Target, a DUF6876 domain-containing protein: MTLSKSDLSQFYGTTAYHPWSILFRNMFLTDGAKHVAEEGNAYWLMDAIASHQPDCLKHQMLREIQFWKLERKGNGAVLTCKKDSGHKPTVRQEIEFTDFPLDEIALYVAPIDDRRYVIMLPTEN

Starting design, a 63-residue minibinder: QEDVRAIIAAFSPEELEALKGRVRGQFAPFFEKAAKGEADEEEAYKAMERRFEELLRRLLKFQ

In silico complex, binder last:
């Protein structure tokens, strides 16, 4: 599996909202997010983001948009979620081990409707 | 044991297998390295167990 930064720039919108897990029935991926999950062997990252949603959605700003970032640190990574670029992270999770192929990646989460949310690349917002 | 009953009540067998499959898939590259002598197999198993338990506890919050 091979993921590059240039691949990410190709995604501007999406053709569909893709389910990926019966564990997270209210969560979907755009075309770009699905590409990351498949080519980066990173469905675990989508699972991690989805798993935090009960905590995230207690915050009004995070029901409108969420700014996720994964940054490689040593053999692992740090996953954060912010309400806005100027805020401290509302979520910070250390990832013990990953072979994620990029030094960092940004993902957004936004509502599709009252109950459903989508993970997307920033360029697809 | 109380956690196990809550898990059984909260999840179908299909959902539990999906969780196990996803965690195993996350760690497959780590086990591949261990097979080559490039990583510690025991640490891979321990990390995988911690990840499974972490996800399980978070998924109970959806209930």
């Amino acid at each position: 599996m091979t993921l590059s930064k240039s691949d990410l720039s190709q995604f501007y919108g999406t053709t569909a909202y893709h389910p990926w897990s019966i564990l997270f029935r209210n969560m979907f991926l755009t075309d770009g997010a699905k590409h990351v999950a498949e080519e980066g062997n990173a469905y675990w990252l989508m699972d991690a983001i989805a798993s935090h949603q009960p905590d995230c959605l207690k915050h009004q700003m995070l029901r409108e948009i969420q700014f996720w970032k994964l940054e490689r640190k040593g053999n692992g990574a740090v996953l954060t979620c912010k309400k806005d670029s100027g805020h401290k992270p509302t979520v910070r999770q250390e990832i013990e081990f990953t072979d994620f192929p990029l030094d960092e990646i940004a993902l957004y989460v936004a509502p599709i409707d009252d109950r459903r949310y989508v993970i997307m690349l920033p360029t697809e917002n | 044991q109380e956690d196990v009953r809550a898990i059984i009540a909260a999840f179908s067998p299909e959902e539990l297998e999906a969780l196990k499959g996803r965690v195993r898939g996350q760690f497959a590259p780590f086990f591949e390295k261990a097979a080559k002598g490039e990583a510690d197999e025991e640490e891979a198993y321990k990390a995988m167990e911690r990840r499974f338990e972490e996800l399980l506890r978070r998924l109970l919050k959806f209930q």

The site ran from a hydrophobic target loop (Ile22, Leu23, Phe24) across a helical stretch (Tyr43 to Asp55) to a patch around Glu96 and Phe97. The binder met it with its second and third helices. All structures and outcomes here were computed, and none was measured. Each trial was compared with the template, the best design up to that point.

Trial 1 put glutamate in place of Ala18 in helix 2 and arginine in place of Glu54 in helix 3, and predicted binding was weaker. Glu18 made hydrogen bonds to target Ser21 and the Ile22 backbone but gave up alanine's packing against target Ile22 and Leu23. Arg54 lost the hydrogen bond to target Gln93. Either loss could have outweighed the new bonds.

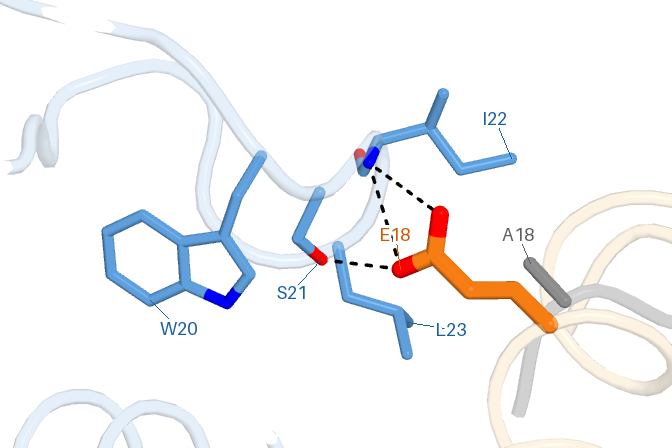
Glutamate in place of Ala18 near target Ser21, Ile22 and Leu23, with the old side chain gray, the new one orange and target residues blue. In every panel, a dashed line is a polar contact in that particular model; the text goes by what most predictions agree on, which may be fewer bonds.

With asparagine in place of Arg58 and glutamine in place of Lys61, both in helix 3, trial 2 came out behind in the prediction. Asn58 hydrogen-bonded to target Ser51 but no longer reached His52. Gln61 stayed against target Pro54 but, being neutral, could not keep the salt bridge to Asp55. Long, basic side chains may have suited this end of the site better.

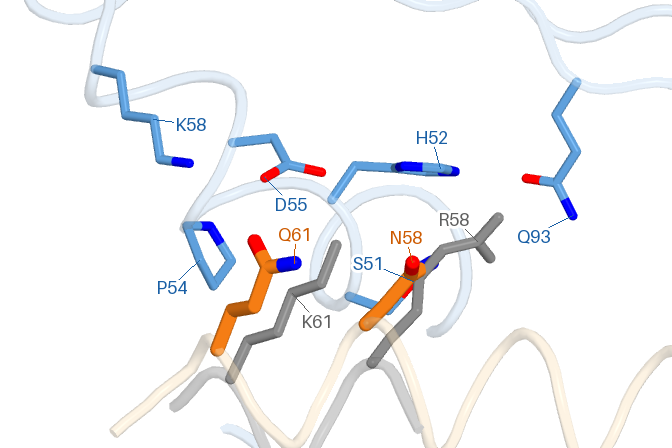
Asparagine in place of Arg58 and glutamine in place of Lys61, near target Ser51, His52, Pro54 and Asp55.

In trial 3, phenylalanine in place of Leu19 had a negative predicted effect. This helix 2 position still rested on target Leu23, but binder Ala18 lost contact with that residue. The rigid ring possibly fitted the loop less comfortably than leucine.

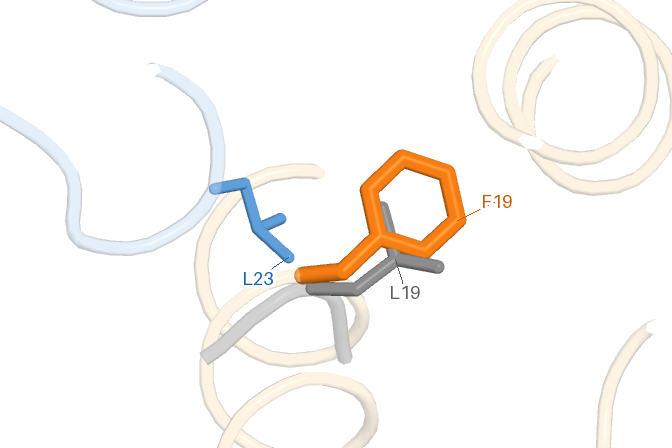
Phenylalanine in place of Leu19, beside target Leu23.

Trial 4, tryptophan in place of Phe62 near the end of helix 3, was expected to enhance affinity. Phenylalanine had touched target Phe24, Ser51 and Pro54. The larger indole kept Phe24 and Pro54 and exchanged Ser51 for Asn26 and Met27, plausibly filling more space between the target's loop and helix. Along helix 2, binder Leu16 gained contact with target Leu23 while binder Ala18 lost it. Trp62 entered the template.

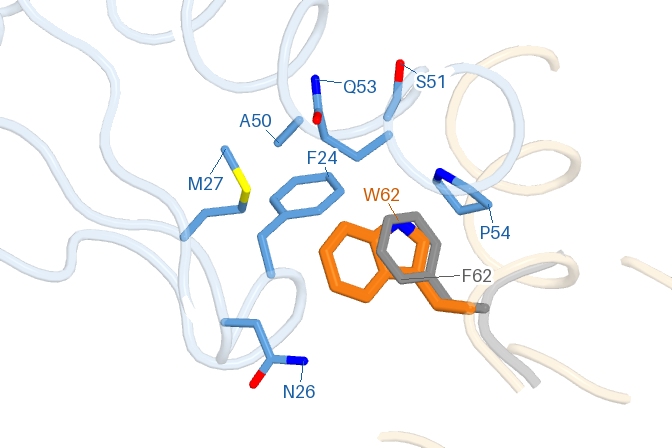
Tryptophan in place of Phe62, among target Phe24, Asn26, Met27 and Pro54.

Tryptophan in place of Leu19 and leucine in place of Trp62 made predicted binding far weaker in trial 5. No reliable binding arrangement emerged, so there were no new contacts to interpret. Crowding at target Leu23 and lost coverage around Phe24 were both possible causes.

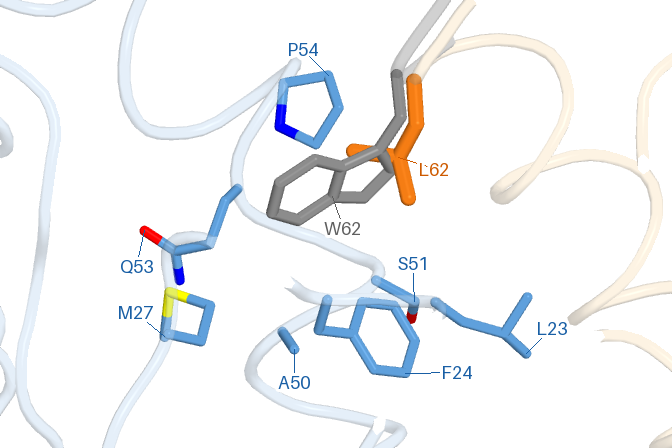
Leucine in place of Trp62, with target Phe24, Met27 and Pro54.

Trial 6 combined alanine in place of Leu55 with serine in place of Lys61, and predicted binding was greatly reduced. Leu55, in helix 3, had lain against target Asp47, whereas alanine made no lasting contact. Ser61 still touched target Pro54 but lost the Asp55 salt bridge. Packing and a charge pair disappeared together, so neither could be blamed alone.

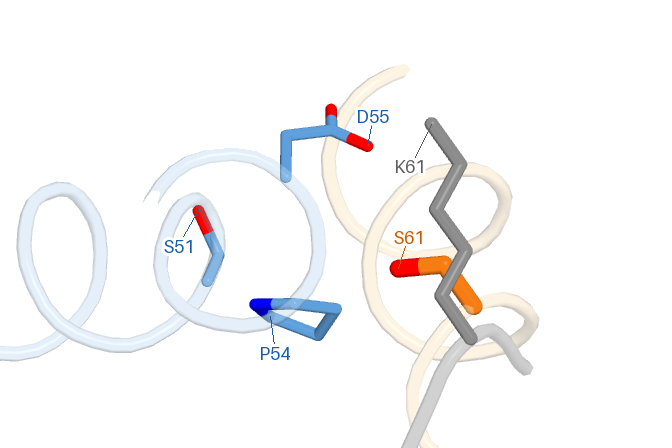
Serine in place of Lys61, near target Ser51, Pro54 and Asp55.

Lysine in place of Arg22 in helix 2, trial 7, was expected to reduce affinity. The salt bridge to target Asp47 survived and a Leu23 contact appeared, but the hydrogen bond to Ser21 and the packing against Tyr43 were gone. Positive charge alone apparently did not satisfy this position.

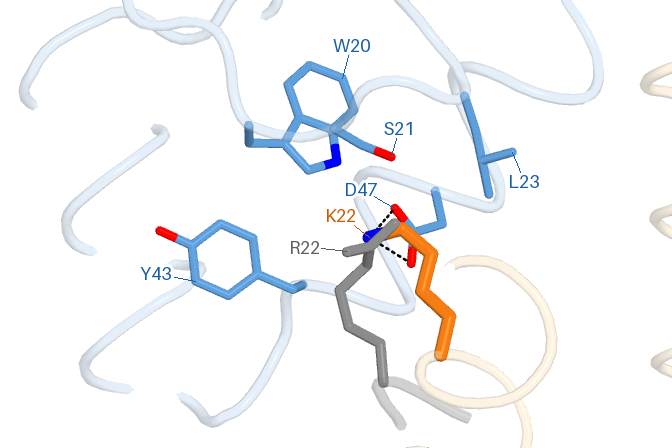
Lysine in place of Arg22, with target Ser21, Leu23, Tyr43 and Asp47.

Trial 8 had serine in place of Pro29 in helix 2 and phenylalanine in place of Leu59 in helix 3, and it came out far behind in the prediction. Ser29 gained a backbone hydrogen bond to target Asp99 but lost proline's contact with Phe97. Phe59 touched target Leu23 and Phe24, as leucine had, while surrounding contacts rearranged. Excess bulk against the loop was one possible cause, and lost cover over target Phe97 another.

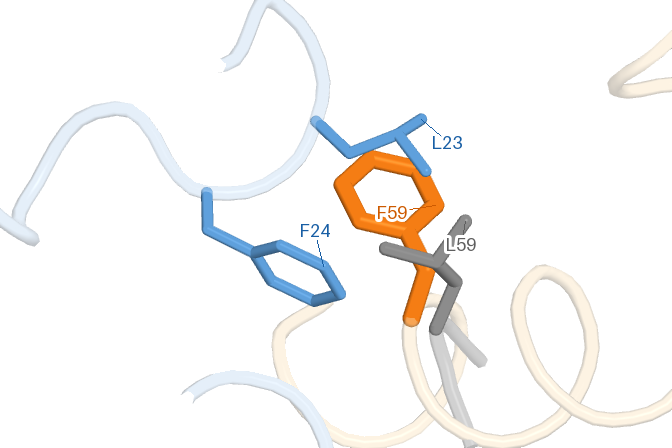
Phenylalanine in place of Leu59, beside target Leu23 and Phe24.

For trial 9, alanine in place of Glu15 in helix 2 and glutamate in place of Arg50 in helix 3, the predicted effect was strongly negative. The binder could not be placed with confidence. In the template, Glu15 had hydrogen-bonded to the backbone of target Ile22, and Arg50 had formed a salt bridge with target Glu96. Reversing that charge could have caused repulsion, though this edit was never tested alone.

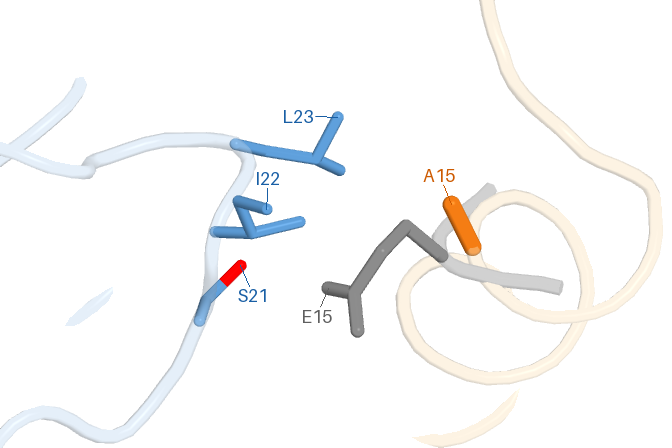
Alanine in place of Glu15, overlaid on the template's pose near target Ser21, Ile22 and Leu23.

Lysine in place of Leu19 and asparagine in place of Lys61 gave much weaker predicted binding in trial 10. Again the modelled complex was too uncertain to read. Judging from the template, the first edit brought a charge next to hydrophobic target Leu23, and the second removed the partner of target Asp55.

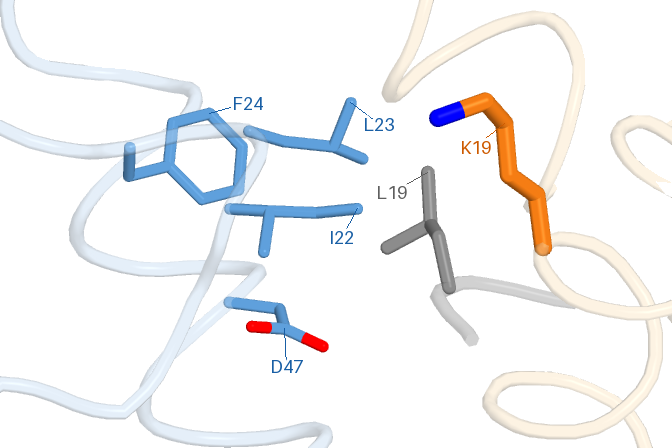
Lysine in place of Leu19, with target Ile22, Leu23, Phe24 and Asp47.

In trial 11, leucine in place of Phe30 in helix 2 came out ahead in the prediction. Both side chains sat against target Phe97, so an aromatic partner seemed unnecessary there. The contacts did not explain the gain, since the only changes were losses at binder Glu15 and Leu16. Leu30 was carried forward.

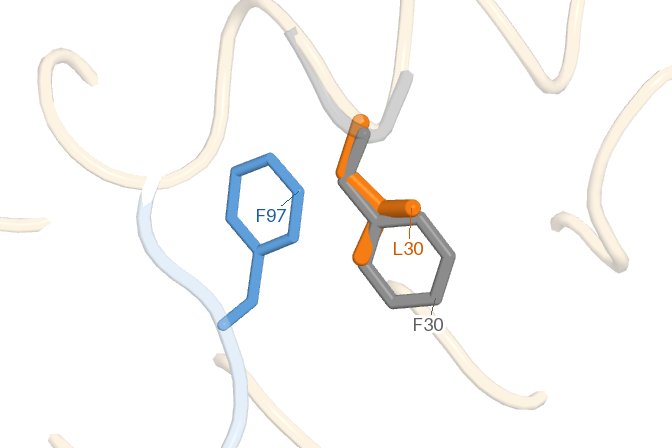
Leucine in place of Phe30, beside target Phe97.

Threonine in place of Asp3 left predicted binding essentially unchanged in trial 12. Neither residue at this helix 1 position had a persistent contact with the target, and the template kept Asp3.

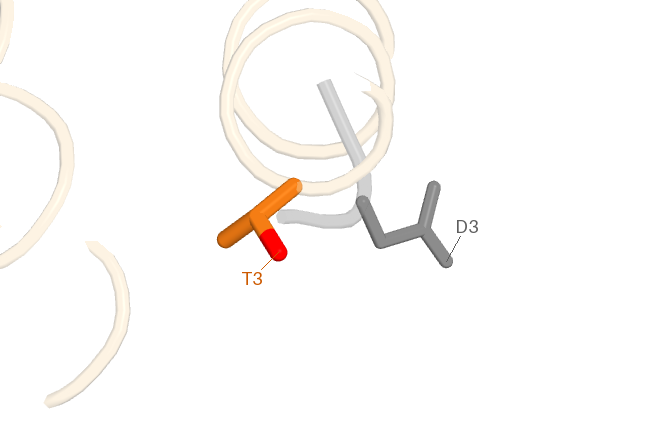
Threonine in place of Asp3, with no target residue near enough to draw.

Trial 13 put methionine in place of Ala47 and isoleucine in place of Leu55, and predicted binding improved. Alanine had only grazed target Glu96, whereas the longer methionine reached from helix 3 to lie against it. Ile55 made looser contact with target Asp47 than leucine had. Elsewhere, binder Glu15 gained a salt bridge to target Arg25, while binder Trp62 lost some packing. Methionine's reach may have helped, but the edits were not separated, and both joined the template.

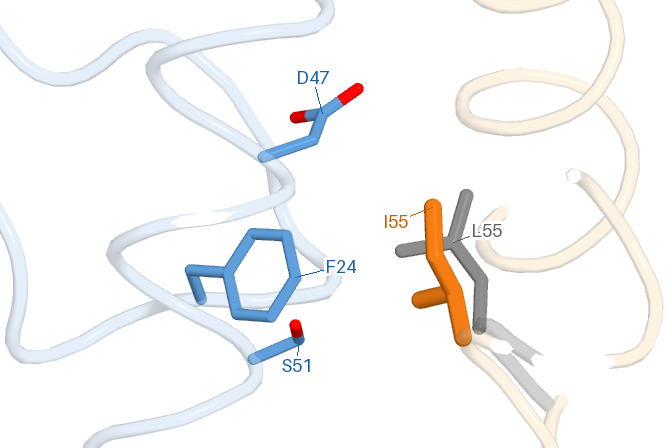
Isoleucine in place of Leu55, near target Phe24, Asp47 and Ser51.

The predicted effect of methionine in place of Glu15, trial 14, was roughly neutral. Methionine kept contact with target Leu23 but lost Ile22 and the Arg25 salt bridge. New packing by binder Ile55 and Lys61 perhaps compensated. The edit was not retained.

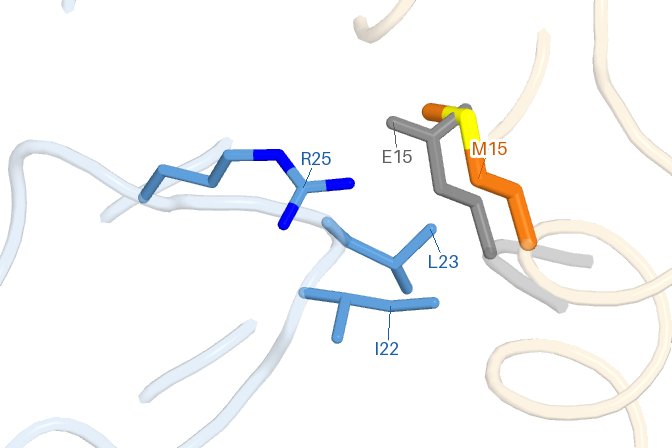
Methionine in place of Glu15, near target Ile22, Leu23 and Arg25.

Trial 15, with aspartate in place of Glu15 and tryptophan in place of Gln26, was expected to reduce affinity sharply. The shorter Asp15 touched only target Leu23. Gln26, in helix 2, had rested on target Trp44 and hydrogen-bonded to the Phe97 backbone. Tryptophan kept the Trp44 contact but bonded to target Asp47 instead, and the binder shifted on the site, suggesting that the ring did not fit the earlier arrangement.

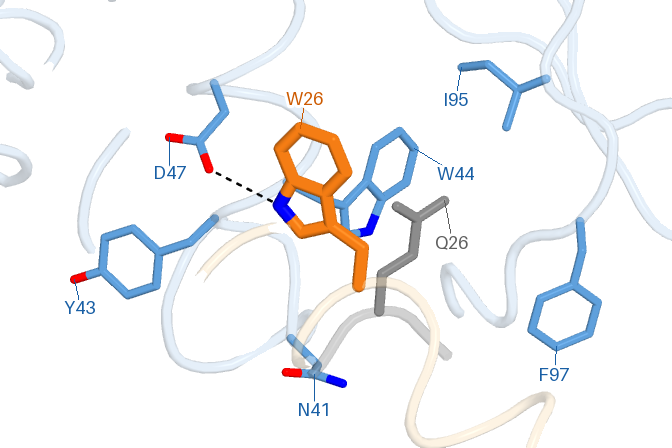
Tryptophan in place of Gln26, among target Tyr43, Trp44, Asp47 and Phe97.

With glutamine in place of Glu15 and methionine in place of Arg51, trial 16 had a positive predicted effect. Gln15 kept the packing against target Ile22 and Leu23 and traded the Arg25 salt bridge for a hydrogen bond to the Ile22 backbone. In helix 3, Arg51 had only skimmed target Trp44, whereas methionine settled against it, a reasonable match for a nonpolar ring face. Either edit could have offset the lost bond between binder Glu54 and target Gln93, and both were kept.

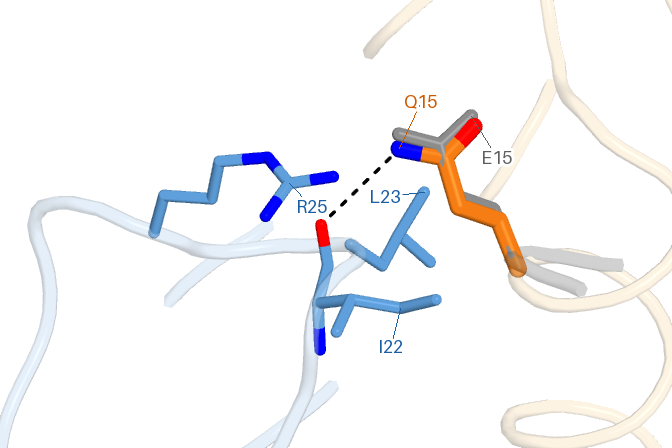
Glutamine in place of Glu15, near target Ile22, Leu23 and Arg25.

Valine in place of Ile55 came out about level in the prediction for trial 17. Both branched side chains touched target Ser51, so isoleucine's extra carbon seemed to matter little. Ile55 stayed.

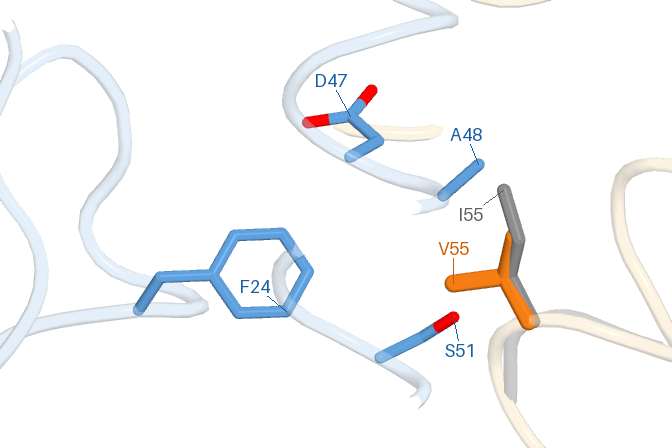
Valine in place of Ile55, near target Phe24, Asp47, Ala48 and Ser51.

Trial 18 put serine in place of Arg22 and alanine in place of Leu59, and predicted binding was stronger. Ser22 gave up target Trp20 and Ser21 and replaced the Asp47 salt bridge with a hydrogen bond, but unlike the earlier lysine it kept contact with Tyr43. Ala59 still touched target Leu23 and Phe24, though no longer Ser51 or Pro54. Binder Trp62 regained target Phe24, and binder Lys61 gained packing against target Pro54 and Asp55. The smaller side chains may together have let the helices seat better, and both entered the template.

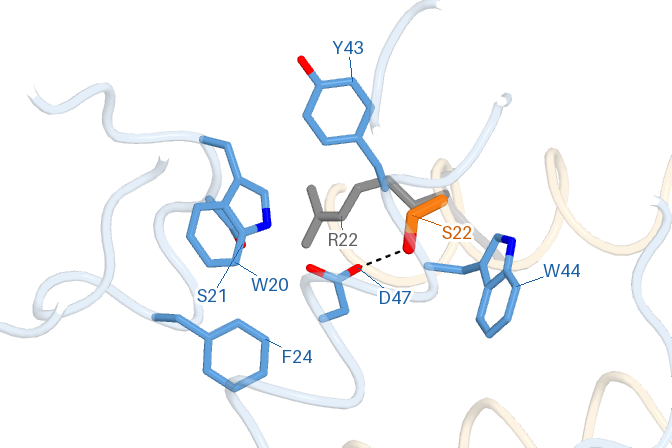
Serine in place of Arg22, among target Trp20, Ser21, Tyr43 and Asp47.

That design was the best overall, with predicted binding far stronger than at the start: QEDVRAIIAAFSPEQLEALKGSVRGQFAPLFEKAAKGEADEEEAYKMMERMFEEILRRALKWQ

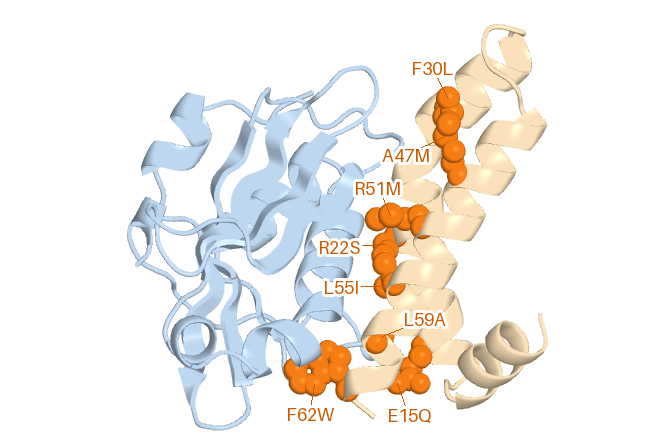
The final complex, with the target pale blue, the binder pale orange and side chains that differ from the start as orange spheres.

For this target, the predictions favored nonpolar cover of the Leu23 and Phe24 loop by binder Phe11, Leu19, Leu56 and a small Ala59, with tryptophan at binder position 62 spanning from that loop to target Pro54. Across the site, they favored binder Pro29 and Leu30 against target Phe97, and methionines at binder positions 47 and 51 against target Glu96 and Trp44, respectively. Among the retained edits, only Trp62 and Leu30 were tested singly.

The favored design also had neutral hydrogen-bonding side chains along helix 2: binder Gln15 to the target Ile22 backbone, Ser22 to target Asp47, and Gln26 to the target Phe97 backbone. Helix 3 supplied long, basic ones: Arg50 for target Glu96, Arg58 for target Ser51, His52 and Gln93, and Lys61 for target Asp55.

The predictions argued against phenylalanine at binder position 19 and lysine at 22. Less certainly, because the edits came in pairs, they disfavored large rings at binder positions 26 and 59, tryptophan or a charge at 19, alanine at 55, leucine at 62, and loss of the positive charge at 50, 58 or 61.